# Editing an antibody Fv against Rpo11

The target is DNA-directed RNA polymerase subunit Rpo11 from Pyrobaculum aerophilum: MSPVLRLEILKLDDKYLELKAKGETYTLFSPLVEYLSNDPDVEYVQFDVDHPLQENAYFKLKVKRGNPLEAIQRAVNAILSDLEELERGFFS

The starting Fv, its heavy chain (HC) and light chain (LC) each numbered sequentially: VH: QVQLVQSGAEVKKPGASVKVSCKAFGYTSTLDFIHWVRQAPGQGLEWVGWILWAVGKTNYAQKFQGRVTMTRDTSISTAYMELSRLRSDDTAVYYCARTTLFRLALDIWGQGTMVTVSS VL: DIQMTQSPSSVSASVGDRVTIACRASESIRYNVNWYQQRPGKAPQLLIYAAKRLQSGVPSRFSGSGSGTDFTLTINSLQPEDFATYYCQQDYTSRLTFGGGTKLEIK

Structure prediction before any mutation:
């Protein structure tokens, strides 16, 4: 089963965030990228893994307005709200 | 299990400063935010600000800009809030509490630190 | 900043009653509301997050509903230990704000 997801901030400024991730990464970052890519305040979002079988993945987020932490916070709450309808079978 | 344990009660005179500590036990996340929330006697909750544990970035309520400083010492797992130029209406219980980047609710609270400002 | 308005400021009810507490945001905050319980002399405790999700260890008689600007906390079958003050709080912006609180008195 997946170990603890470990995250490291590589860069954070007013408009940009870069994270390095280890562990079970696609479960979290795949929906995050989907939600953020549809956010009109987001300029760019990308999630990449280094290499097949590598533990490391990189998340990059640039925003046009606001800050990247707020964009993530809103995306997370949207994901949690949407998944509430499915939580009986998958998340509870 | 994560716990937040705060420093003891303080009595200060107007114009002084106070520094409250918040020690985390069982806590190692780099994307945690440590928040400070105060409550004057008989009053509601008032957010003071947060510090992002990993990098020390802060965000303060506008009311406290210029008077509050939040820091942390990662070597002893401790966050600090310092409030300067104290006034009698700063008398309150000061709580530390935690959120994470992926869990935005204040799910863990310290026991509170009473700060009394009296002339 | 986003203002959170709670009503009523206090409510009296009997054990076994259903109690509903309202919270209104000054602008749409989607589902970014949390609810806290504060018993006398204690730190607040999280009850509900993301408007509707029950925190682990919280009794199922508590529930949250709403989206946008209007939110409610409901307590079904009120118990004596539910005597407390309840706060809503928004996390839609990085500057958090709390409602003014609702004191629940049990008769």
């Amino acid at each position: 089963m997946s170990p603890v997801l470990r995250l490291e901030i590589l860069k954070l400024d007013d408009k940009y965030l870069e994270l390095k991730a280890k562990g079970e990464t696609y479960t979290l970052f795949s929906p995050l990228v989907e939600y953020l890519s549809n956010d009109p305040d987001v300029e760019y979002v990308q999630f990449d893994v280094d290499h097949p079988l590598q533990e490391n993945a990189y998340f990059k987020l640039k925003v046009k307005r606001g800050n990247p932490l707020e964009a993530i916070q809103r995306a997370v709450n949207a994901i949690l709200s949407d998944l509430e309808e499915l939580e009986r079978g998958f998340f509870s | 299990q994560v716990q937040l344990v705060q420093s003891g009660a303080e009595v200060k005179k107007p114009g002084a400063s106070v520094k409250v500590s918040c020690k985390a036990f069982g806590y190692t996340s780099t994307l945690d935010f440590i928040h400070w929330v105060r409550q004057a006697p008989g009053q509601g909750l008032e957010w003071v600000g947060w510090i992002l544990w990993a990098v020390g970035k802060t965000n303060y309520a506008q009311k406290f800009q210029g008077r509050v400083t939040m820091t942390r010492d990662t070597s002893i797992s401790t966050a600090y809030m310092e409030l300067s130029r104290l006034r009698s209406d700063d008398t309150a219980v000061y709580y530390c509490a935690r959120t994470t980047l992926f869990r935005l609710a204040l799910d863990i609270w310290g026991q509170g630190t009473m700060v009394t400002v009296s002339s | 900043d986003i203002q959170m308005t709670q009503s009523p400021s206090s409510v009296s009810a009997s054990v076994g009653d259903r109690v509903t507490i309202a919270c209104r945001a000054s602008e749409s905050i989607r589902y970014n509301v949390n609810w806290y319980q504060q018993r006398p002399g204690k730190a607040p405790q999280l009850l509900i997050y993301a408007a509707k999700r029950l925190q682990s260890g919280v009794p199922s008689r508590f529930s949250g509903s709403g989206s946008g600007t209007d939110f409610t906390l409901t307590i079904n079958s009120l118990q004596p230990e539910d005597f407390a003050t309840y706060y809503c709080q928004q996390d839609y912006t990085s500057r958090l704000t709390f409602g003014g609180g609702t004191k629940l008195e049990i008769k």

All structures and binding effects here are computed predictions, not measurements.

## 1. HC L104H + LC D91S + LC Y92Q + LC S94Y

Problem: HC L104 rests on target Q73 and LC Y92 on target R74, while LC D91 and S94 hydrogen-bond to target N77 and E70, respectively. Should these four edits be avoided?

Solution: Yes, predicted binding drops. The model cannot place the variant reliably, so no contact explains the loss. The starting Fv remains the working design.

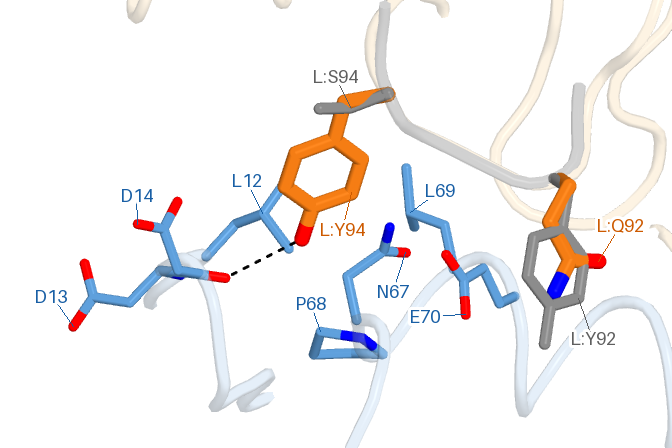
LC S94Y + LC Y92Q near target N67, L69 and E70, with the old binder overlaid on the new pose, old side chains gray, new ones orange and target residues blue. Throughout, dashed lines are the polar contacts of just the one model drawn; some don't hold up in repeat predictions, and the text doesn't count them.

## 2. LC N32D

Problem: LC N32 lies against target N77 and hydrogen-bonds to it. How does LC N32D rate as a modification?

Solution: Very harmful, the prediction says, and it is discarded. No dependable pose emerges. Adding a negative charge near LC D91, which also contacts target N77, may be costly.

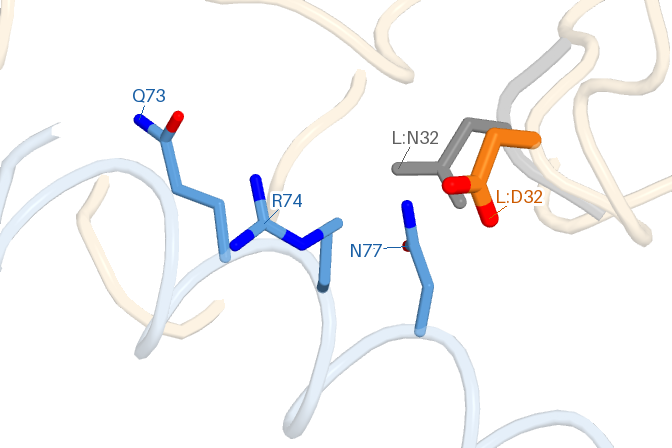
LC N32D beside target Q73, R74 and N77.

## 3. LC K52R

Problem: LC K52, in CDR-L2, leans on target E84. Does LC K52R render the binder less effective?

Solution: No, it is predicted to be about equally effective, and lysine stays. Arginine forms a salt bridge with target D82 and a hydrogen bond to the target S81 backbone. Losses elsewhere, including LC R53 against target L80, may offset these gains.

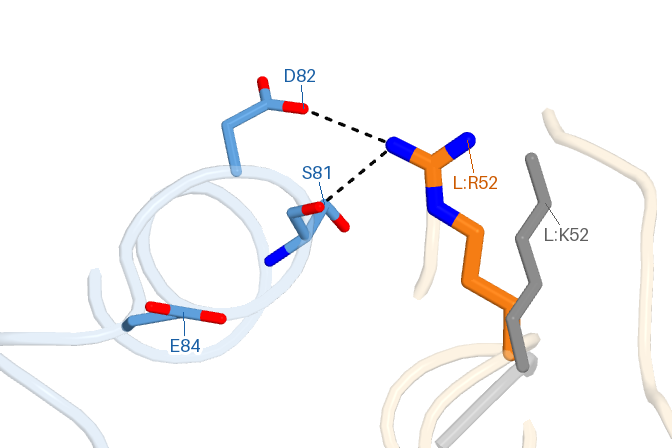
LC K52R with target S81, D82 and E84.

## 4. HC K57Y + HC R103L + HC L104F + HC D107G

Problem: HC K57 touches target L12 and HC L104 touches target Q73, while HC R103 and D107 have no lasting target contact. What are these edits likely to do to binding?

Solution: They are predicted to enhance it, and all four enter the working design. HC Y57 adds a hydrogen bond to the target L12 backbone, HC L103 reaches target L80, and HC F104 stays on target Q73. HC G107 has no steady partner, and LC D91 loses its bond to target N77. Pairing leucine with a nonpolar helix patch plausibly helps, but no edit is isolated.

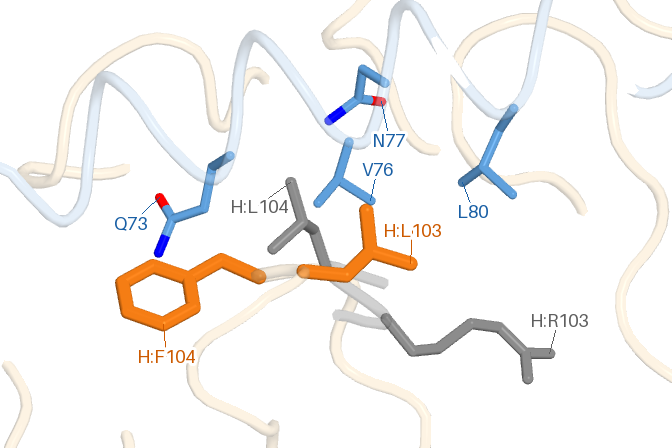
HC L104F + HC R103L beside target Q73, V76 and L80.

## 5. LC Y49M

Problem: Framework residue LC Y49 sits against target L80. Up, down or flat: where does LC Y49M take binding?

Solution: Down, in the model, so tyrosine stays. Methionine only grazes target L80, and LC R53 loses its hydrogen bond to that residue's backbone. A broad ring probably covers this leucine better than a flexible chain.

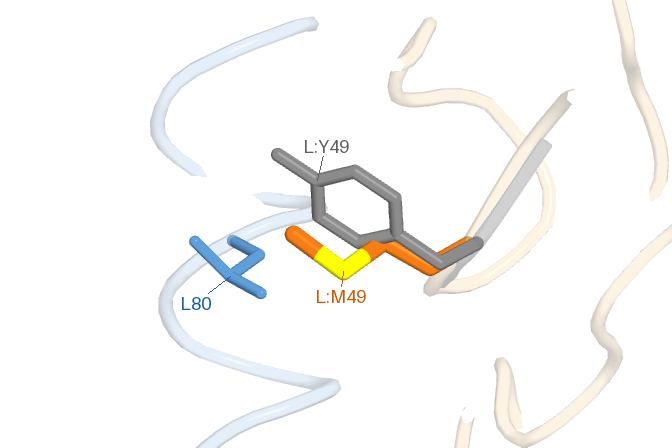
LC Y49M next to target L80.

## 6. HC L103Y + LC N32L + LC R53I

Problem: HC L103 and LC R53 both touch target L80, the arginine also bonding to its backbone. LC N32 contacts target R74 and N77. Should this combination be avoided?

Solution: Yes, computed binding falls sharply, and it is rejected. Without a trustworthy pose, the cause is uncertain. Two polar side chains lose their hydrogen-bonding groups, and tyrosine may crowd target L80.

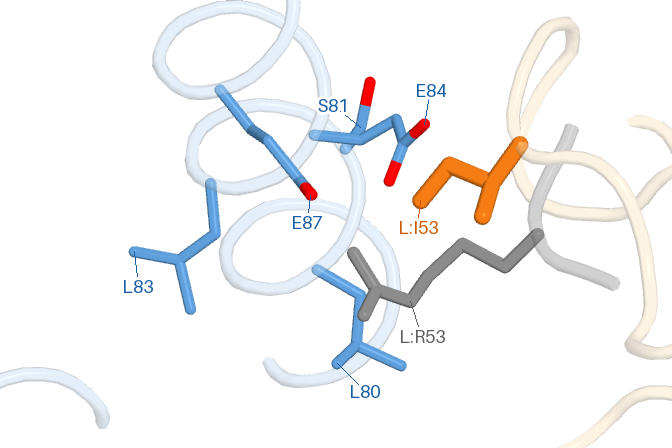
LC R53I near target L80, E84 and E87.

## 7. HC Y57F + HC F102N

Problem: HC Y57 touches target L12 and bonds to its backbone. HC F102 nestles among target L7, L28, I72 and V76. How does this pair of edits rate?

Solution: Severely harmful, by prediction, and neither is kept. The pose is unresolved. A small polar amide probably suits that hydrophobic pocket poorly, though losing the tyrosine hydroxyl may also matter.

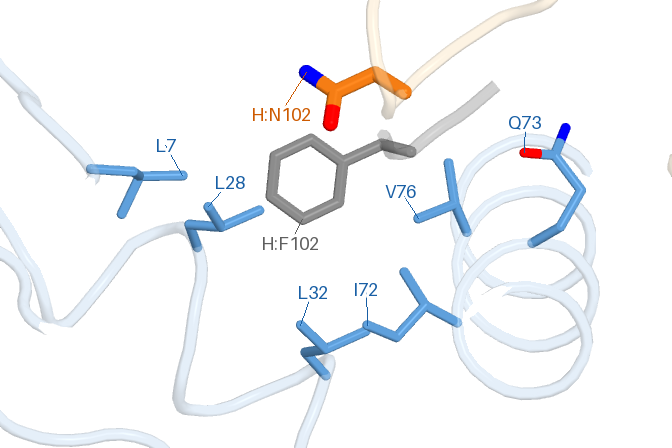
HC F102N among target L7, L28, I72 and V76.

## 8. LC N32S + LC S94Y

Problem: LC N32 lies against target R74 and N77, and LC S94 hydrogen-bonds to target N67 and E70. Do these edits render the binder less effective?

Solution: Yes, less effective in the model, so both are dropped. LC S32 bonds to target N77. LC Y94 keeps the backbone bond to target E70 but loses serine's side-chain bonds. CDR-H3 also loses contacts with target Q73 and L80, suggesting that the pair shifts the binder's seating.

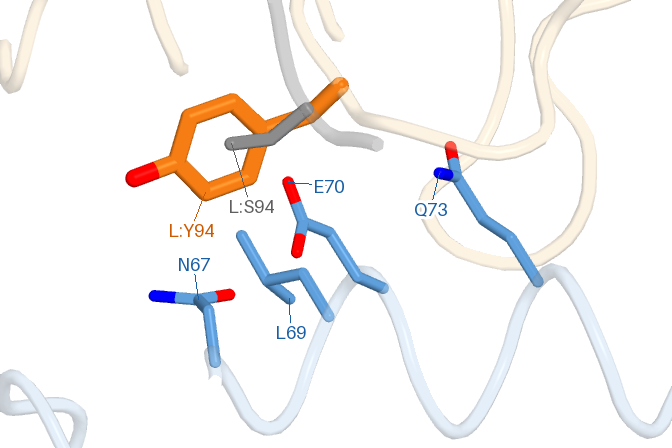
LC S94Y beside target N67, L69 and E70.

## 9. LC N32R + LC Y92Q

Problem: LC N32 and Y92 both touch target R74, and the asparagine also meets target N77. What is this pair of edits likely to do?

Solution: It is expected to diminish binding greatly and is set aside. No reliable complex is modelled. A long positive side chain could repel target R74, while glutamine removes the ring that lay against it.

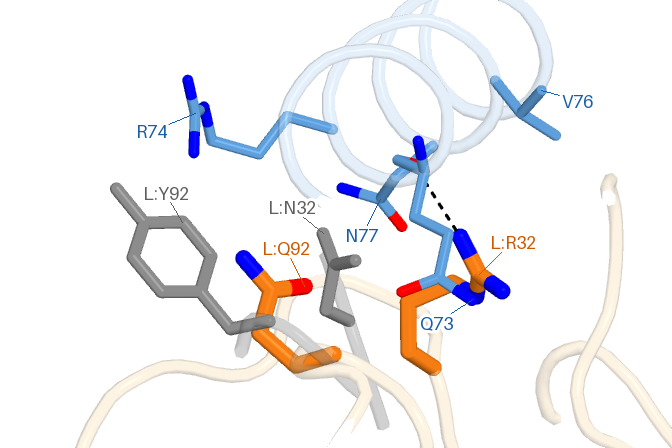
LC N32R + LC Y92Q near target R74 and N77.

## 10. HC T30D + LC N32D + LC D91T

Problem: HC T30 bonds to the target L7 backbone, LC N32 contacts target R74 and N77, and LC D91 only brushes target Q73 and N77. Does binding go up, go down or stay flat?

Solution: Predicted binding goes up, and this becomes the working design. LC D32 and T91 both hydrogen-bond to target N77, while HC D30 just skims target I9.

LC N32D alone is very harmful in step 2. Removing the charge at LC 91 may now make room for one at LC 32, although the heavy chain also differs between the two steps.

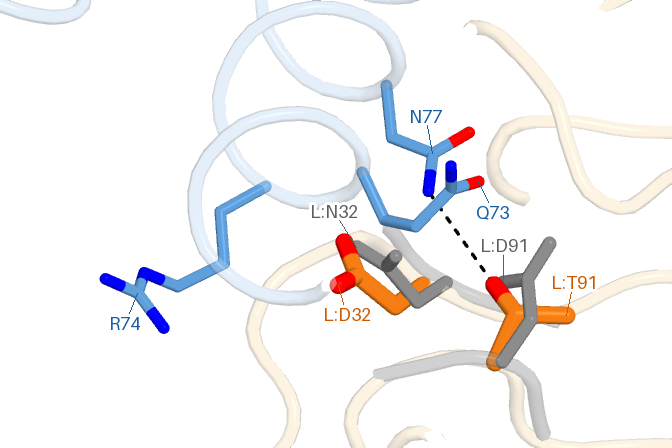
LC N32D + LC D91T with target Q73, R74 and N77.

## 11. HC L103H + LC K52Y

Problem: HC L103 covers target V76 and L80, and LC K52 now forms a salt bridge with target E85. Should these edits be avoided?

Solution: Yes, modelled binding drops, and the working design stands. HC H103 makes no stable contact, LC Y52 merely grazes target S81 and R88, and two CDR-H3 backbone bonds to target Q73 disappear. Lost nonpolar packing and lost charge pairing could both contribute.

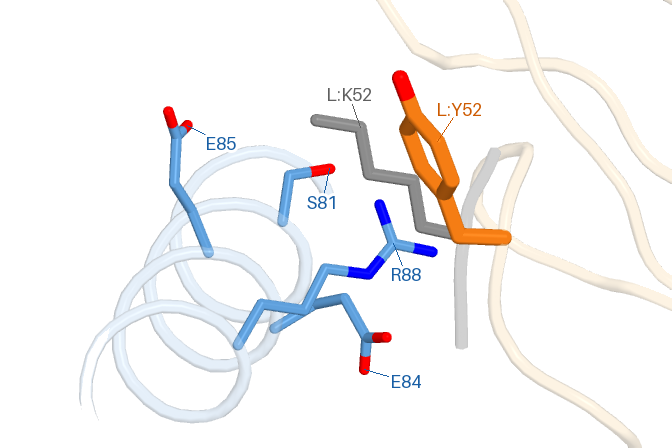
LC K52Y near target S81, E85 and R88.

## 12. LC K52I + LC R53M + LC S94T

Problem: LC K52 pairs with target E85. LC R53 pairs with target E84 and E87 and touches L80, while LC S94 hydrogen-bonds to target E70. How do these edits rate?

Solution: Harmful, the model suggests, and the set is not kept. LC I52 and M53 still lie along the helix, and LC T94 touches target L69. All three salt bridges vanish, however, a likely cost against so acidic a surface.

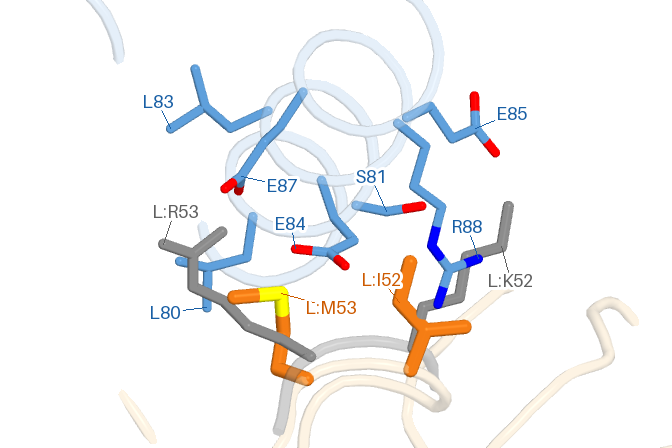
LC R53M + LC K52I facing target L80, E84, E85 and E87.

## 13. LC A50Q + LC K52Y + LC R53S + LC T91D

Problem: LC A50 fits against target N77 and L80, LC K52 and R53 pair with the target's glutamates, and LC T91 bonds to target N77. Do these edits render the binder less effective?

Solution: Yes, far less effective by prediction, and all are discarded. No pose is secure enough to show why. Candidates include crowding at LC 50, lost salt bridges, and an aspartate returning near LC D32.

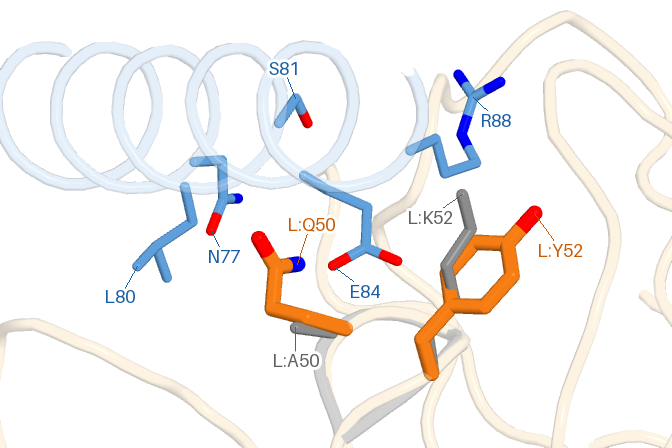
LC A50Q + LC K52Y near target N77, L80 and E84, with the old binder overlaid on the new pose.

## 14. HC L103G + LC Y31H + LC Y92N

Problem: HC L103 touches target V76 and L80, LC Y31 spans target N77, A78 and S81, and LC Y92 meets target R74. What are these edits likely to do?

Solution: They greatly diminish computed binding and are left behind. The binder's placement is uncertain, but shrinking three side chains along one helix probably removes too much packing surface.

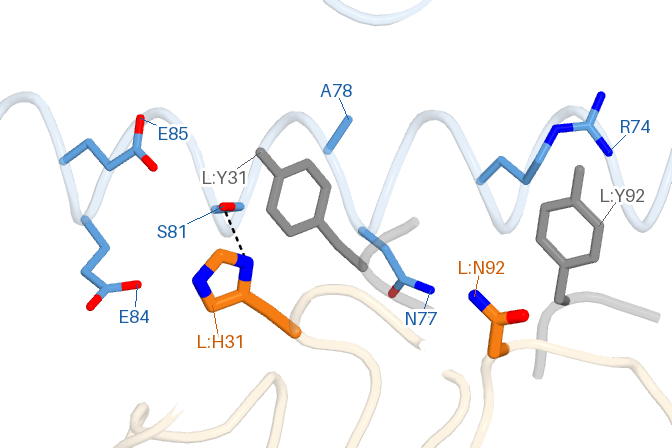
LC Y31H + LC Y92N with target R74, N77, A78 and S81.

## 15. HC L101F + HC F104Q + LC R30E + LC Y31L

Problem: HC L101 touches target L69, and the HC L101 and F104 backbones bond to target Q73. LC R30 sits near the similarly charged target R74, and LC Y31 covers target N77, A78 and S81. Is binding up, down or flat after these edits?

Solution: Down, as modelled, so none is adopted. HC F101 reaches target L17 and L19 but loses its backbone bond, whereas HC Q104 keeps its own. LC L31 retains only target N77, and LC E30 scarcely meets target R74. These losses may outweigh any relief of charge repulsion.

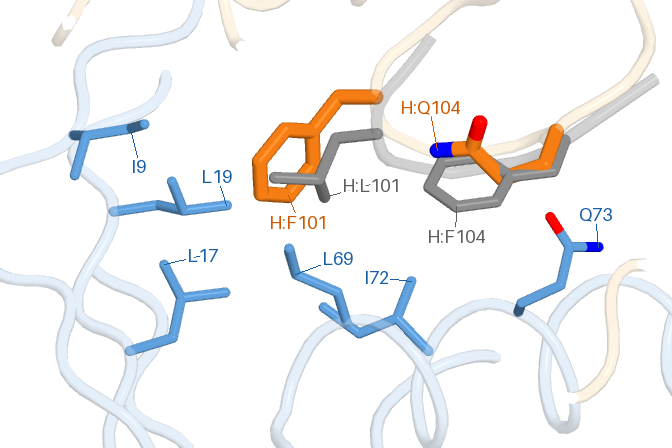
HC L101F + HC F104Q among target L17, L19, L69 and Q73.

## 16. LC S94T

Problem: LC S94 hydrogen-bonds to target E70 through both backbone and side chain. Should LC S94T be avoided?

Solution: No, it boosts predicted binding and joins the working design. Threonine keeps the backbone bond, gives up the side-chain bond and adds packing against target L69, probably through its extra methyl group. This points to the CDR-L2 edits as the trouble in step 12.

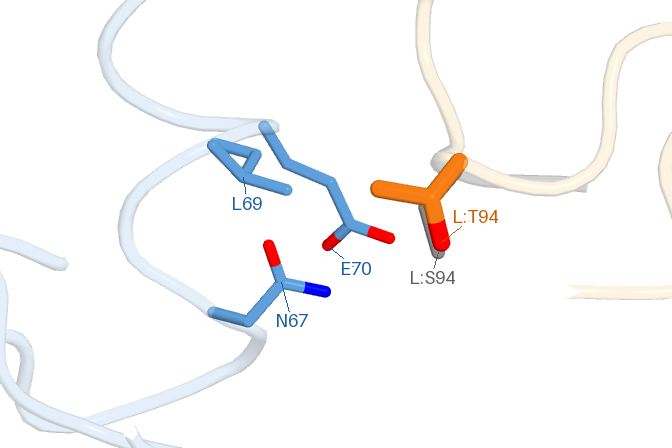
LC S94T beside target N67, L69 and E70.

## 17. HC L52I + HC L101I

Problem: HC L52 rests on target I9. HC L101 contacts target L17, L69 and I72, with a backbone bond to target Q73. How do these edits rate?

Solution: Beneficial, by prediction, and both are carried forward. HC I52 only skims target I9 and L12. HC I101 keeps those leucine contacts except target I72, and the HC F102 backbone gains a bond to target Q73. Branching nearer the backbone may settle CDR-H3, but the contacts explain the gain only partly.

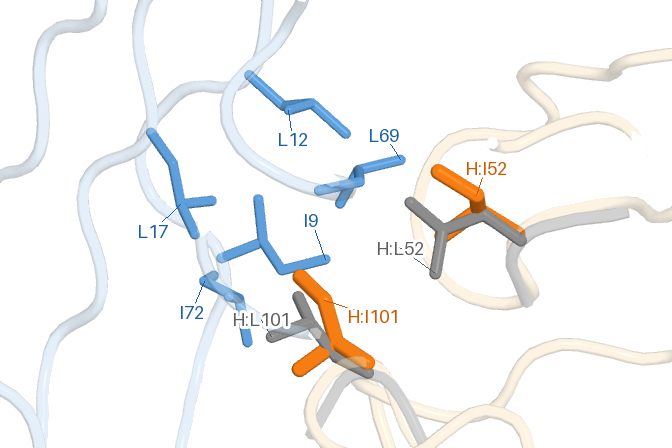
HC L101I + HC L52I with target I9, L12, L17 and L69.

## 18. HC Y57K + HC T99G + HC G107A + LC T91S

Problem: HC Y57 lies on target L12, and LC T91 now only brushes target Q73 and N77. HC T99 and G107 have no persistent target contact. Do these edits render the binder less effective?

Solution: Yes, predicted binding weakens, and the working design is unchanged. HC K57 hardly reaches target L12, D13 and D14, LC S91 remains marginal, and HC G99 and A107 find no partner. HC F102 loses target L19, F29 and L32, so altered loop shape may add to the cost of removing the tyrosine.

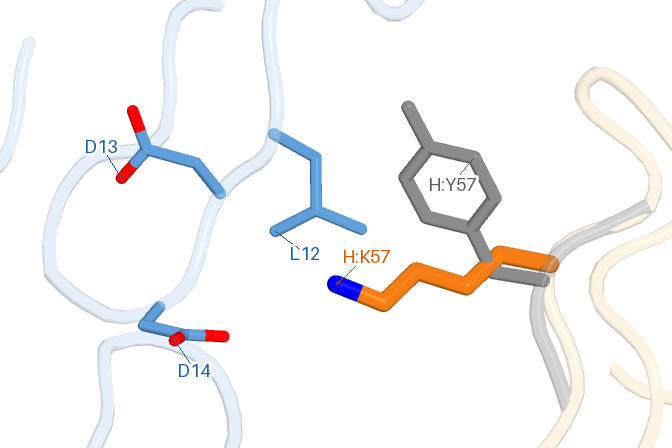
HC Y57K near target L12, D13 and D14.

## 19. HC T100N + LC Y31S

Problem: HC T100 has no regular target partner, while LC Y31 covers target N77, A78 and S81. What are these edits likely to do?

Solution: They are expected to diminish binding and are not retained. HC N100 still lacks a partner, and LC S31 only grazes target N77 and S81. Losing the ring is the simplest explanation, though an indirect effect on CDR-H3 is possible.

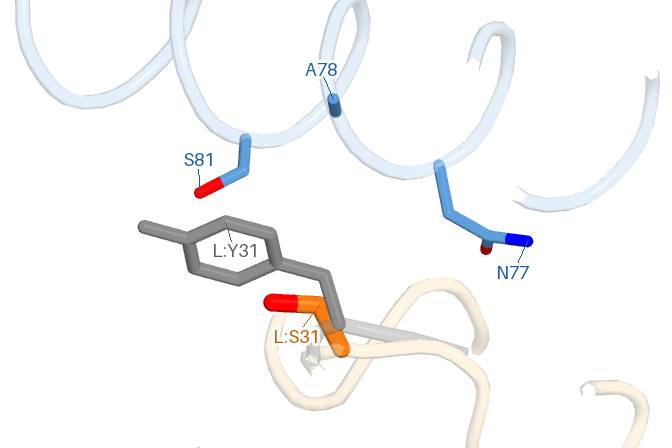
LC Y31S beside target N77, A78 and S81.

## The resulting design

The best design is the one from step 17, with a confidently modelled interface and predicted binding far better than at the start. It carries HC T30D + L52I + K57Y + L101I + R103L + L104F + D107G and LC N32D + D91T + S94T.

Its sequence is: VH: QVQLVQSGAEVKKPGASVKVSCKAFGYTSDLDFIHWVRQAPGQGLEWVGWIIWAVGYTNYAQKFQGRVTMTRDTSISTAYMELSRLRSDDTAVYYCARTTIFLFALGIWGQGTMVTVSS VL: DIQMTQSPSSVSASVGDRVTIACRASESIRYDVNWYQQRPGKAPQLLIYAAKRLQSGVPSRFSGSGSGTDFTLTINSLQPEDFATYYCQQTYTTRLTFGGGTKLEIK

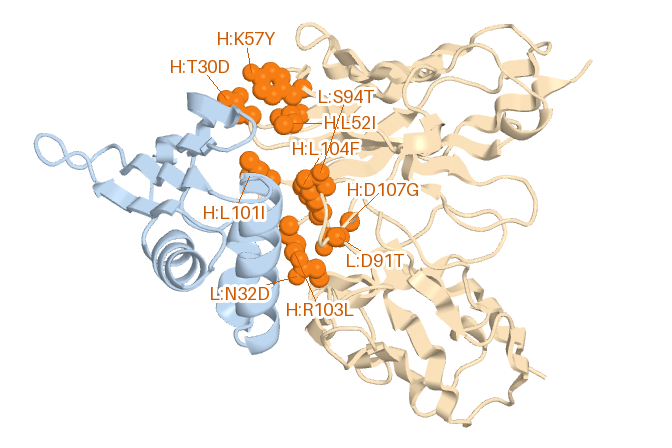
The whole final complex, with the target pale blue, the binder pale orange and side chains that differ from the start as orange spheres.

## What Rpo11 wants from a binder

The predictions favor a hydrophobic CDR-H3. It places phenylalanine at HC 102 among target L7, L19, L28, F29 and L32, isoleucine at HC 101 against target L17 and L69, and leucine at HC 103 on target V76 and L80. The backbones of HC 101, 102 and 104 hydrogen-bond to target Q73.

Around this core, the models prefer tyrosines: HC 57 on target L12, and LC 31, 49 and 92 along the target helix from R74 to S81. Target N77 suits compact polar partners, with aspartate at LC 32 accompanied by threonine at LC 91. The acidic stretch around target E84 suits positive side chains at LC 52 and 53, and target L69 and E70 suit threonine at LC 94.

The predictions disfavor polar replacements at HC 102 and 103, shrinking the contact tyrosines, stripping the positive charges from CDR-L2, bulky residues at LC 32 or 94, and aspartates at both LC 32 and 91. Most of these preferences come from combined edits, so they are less certain for any single position.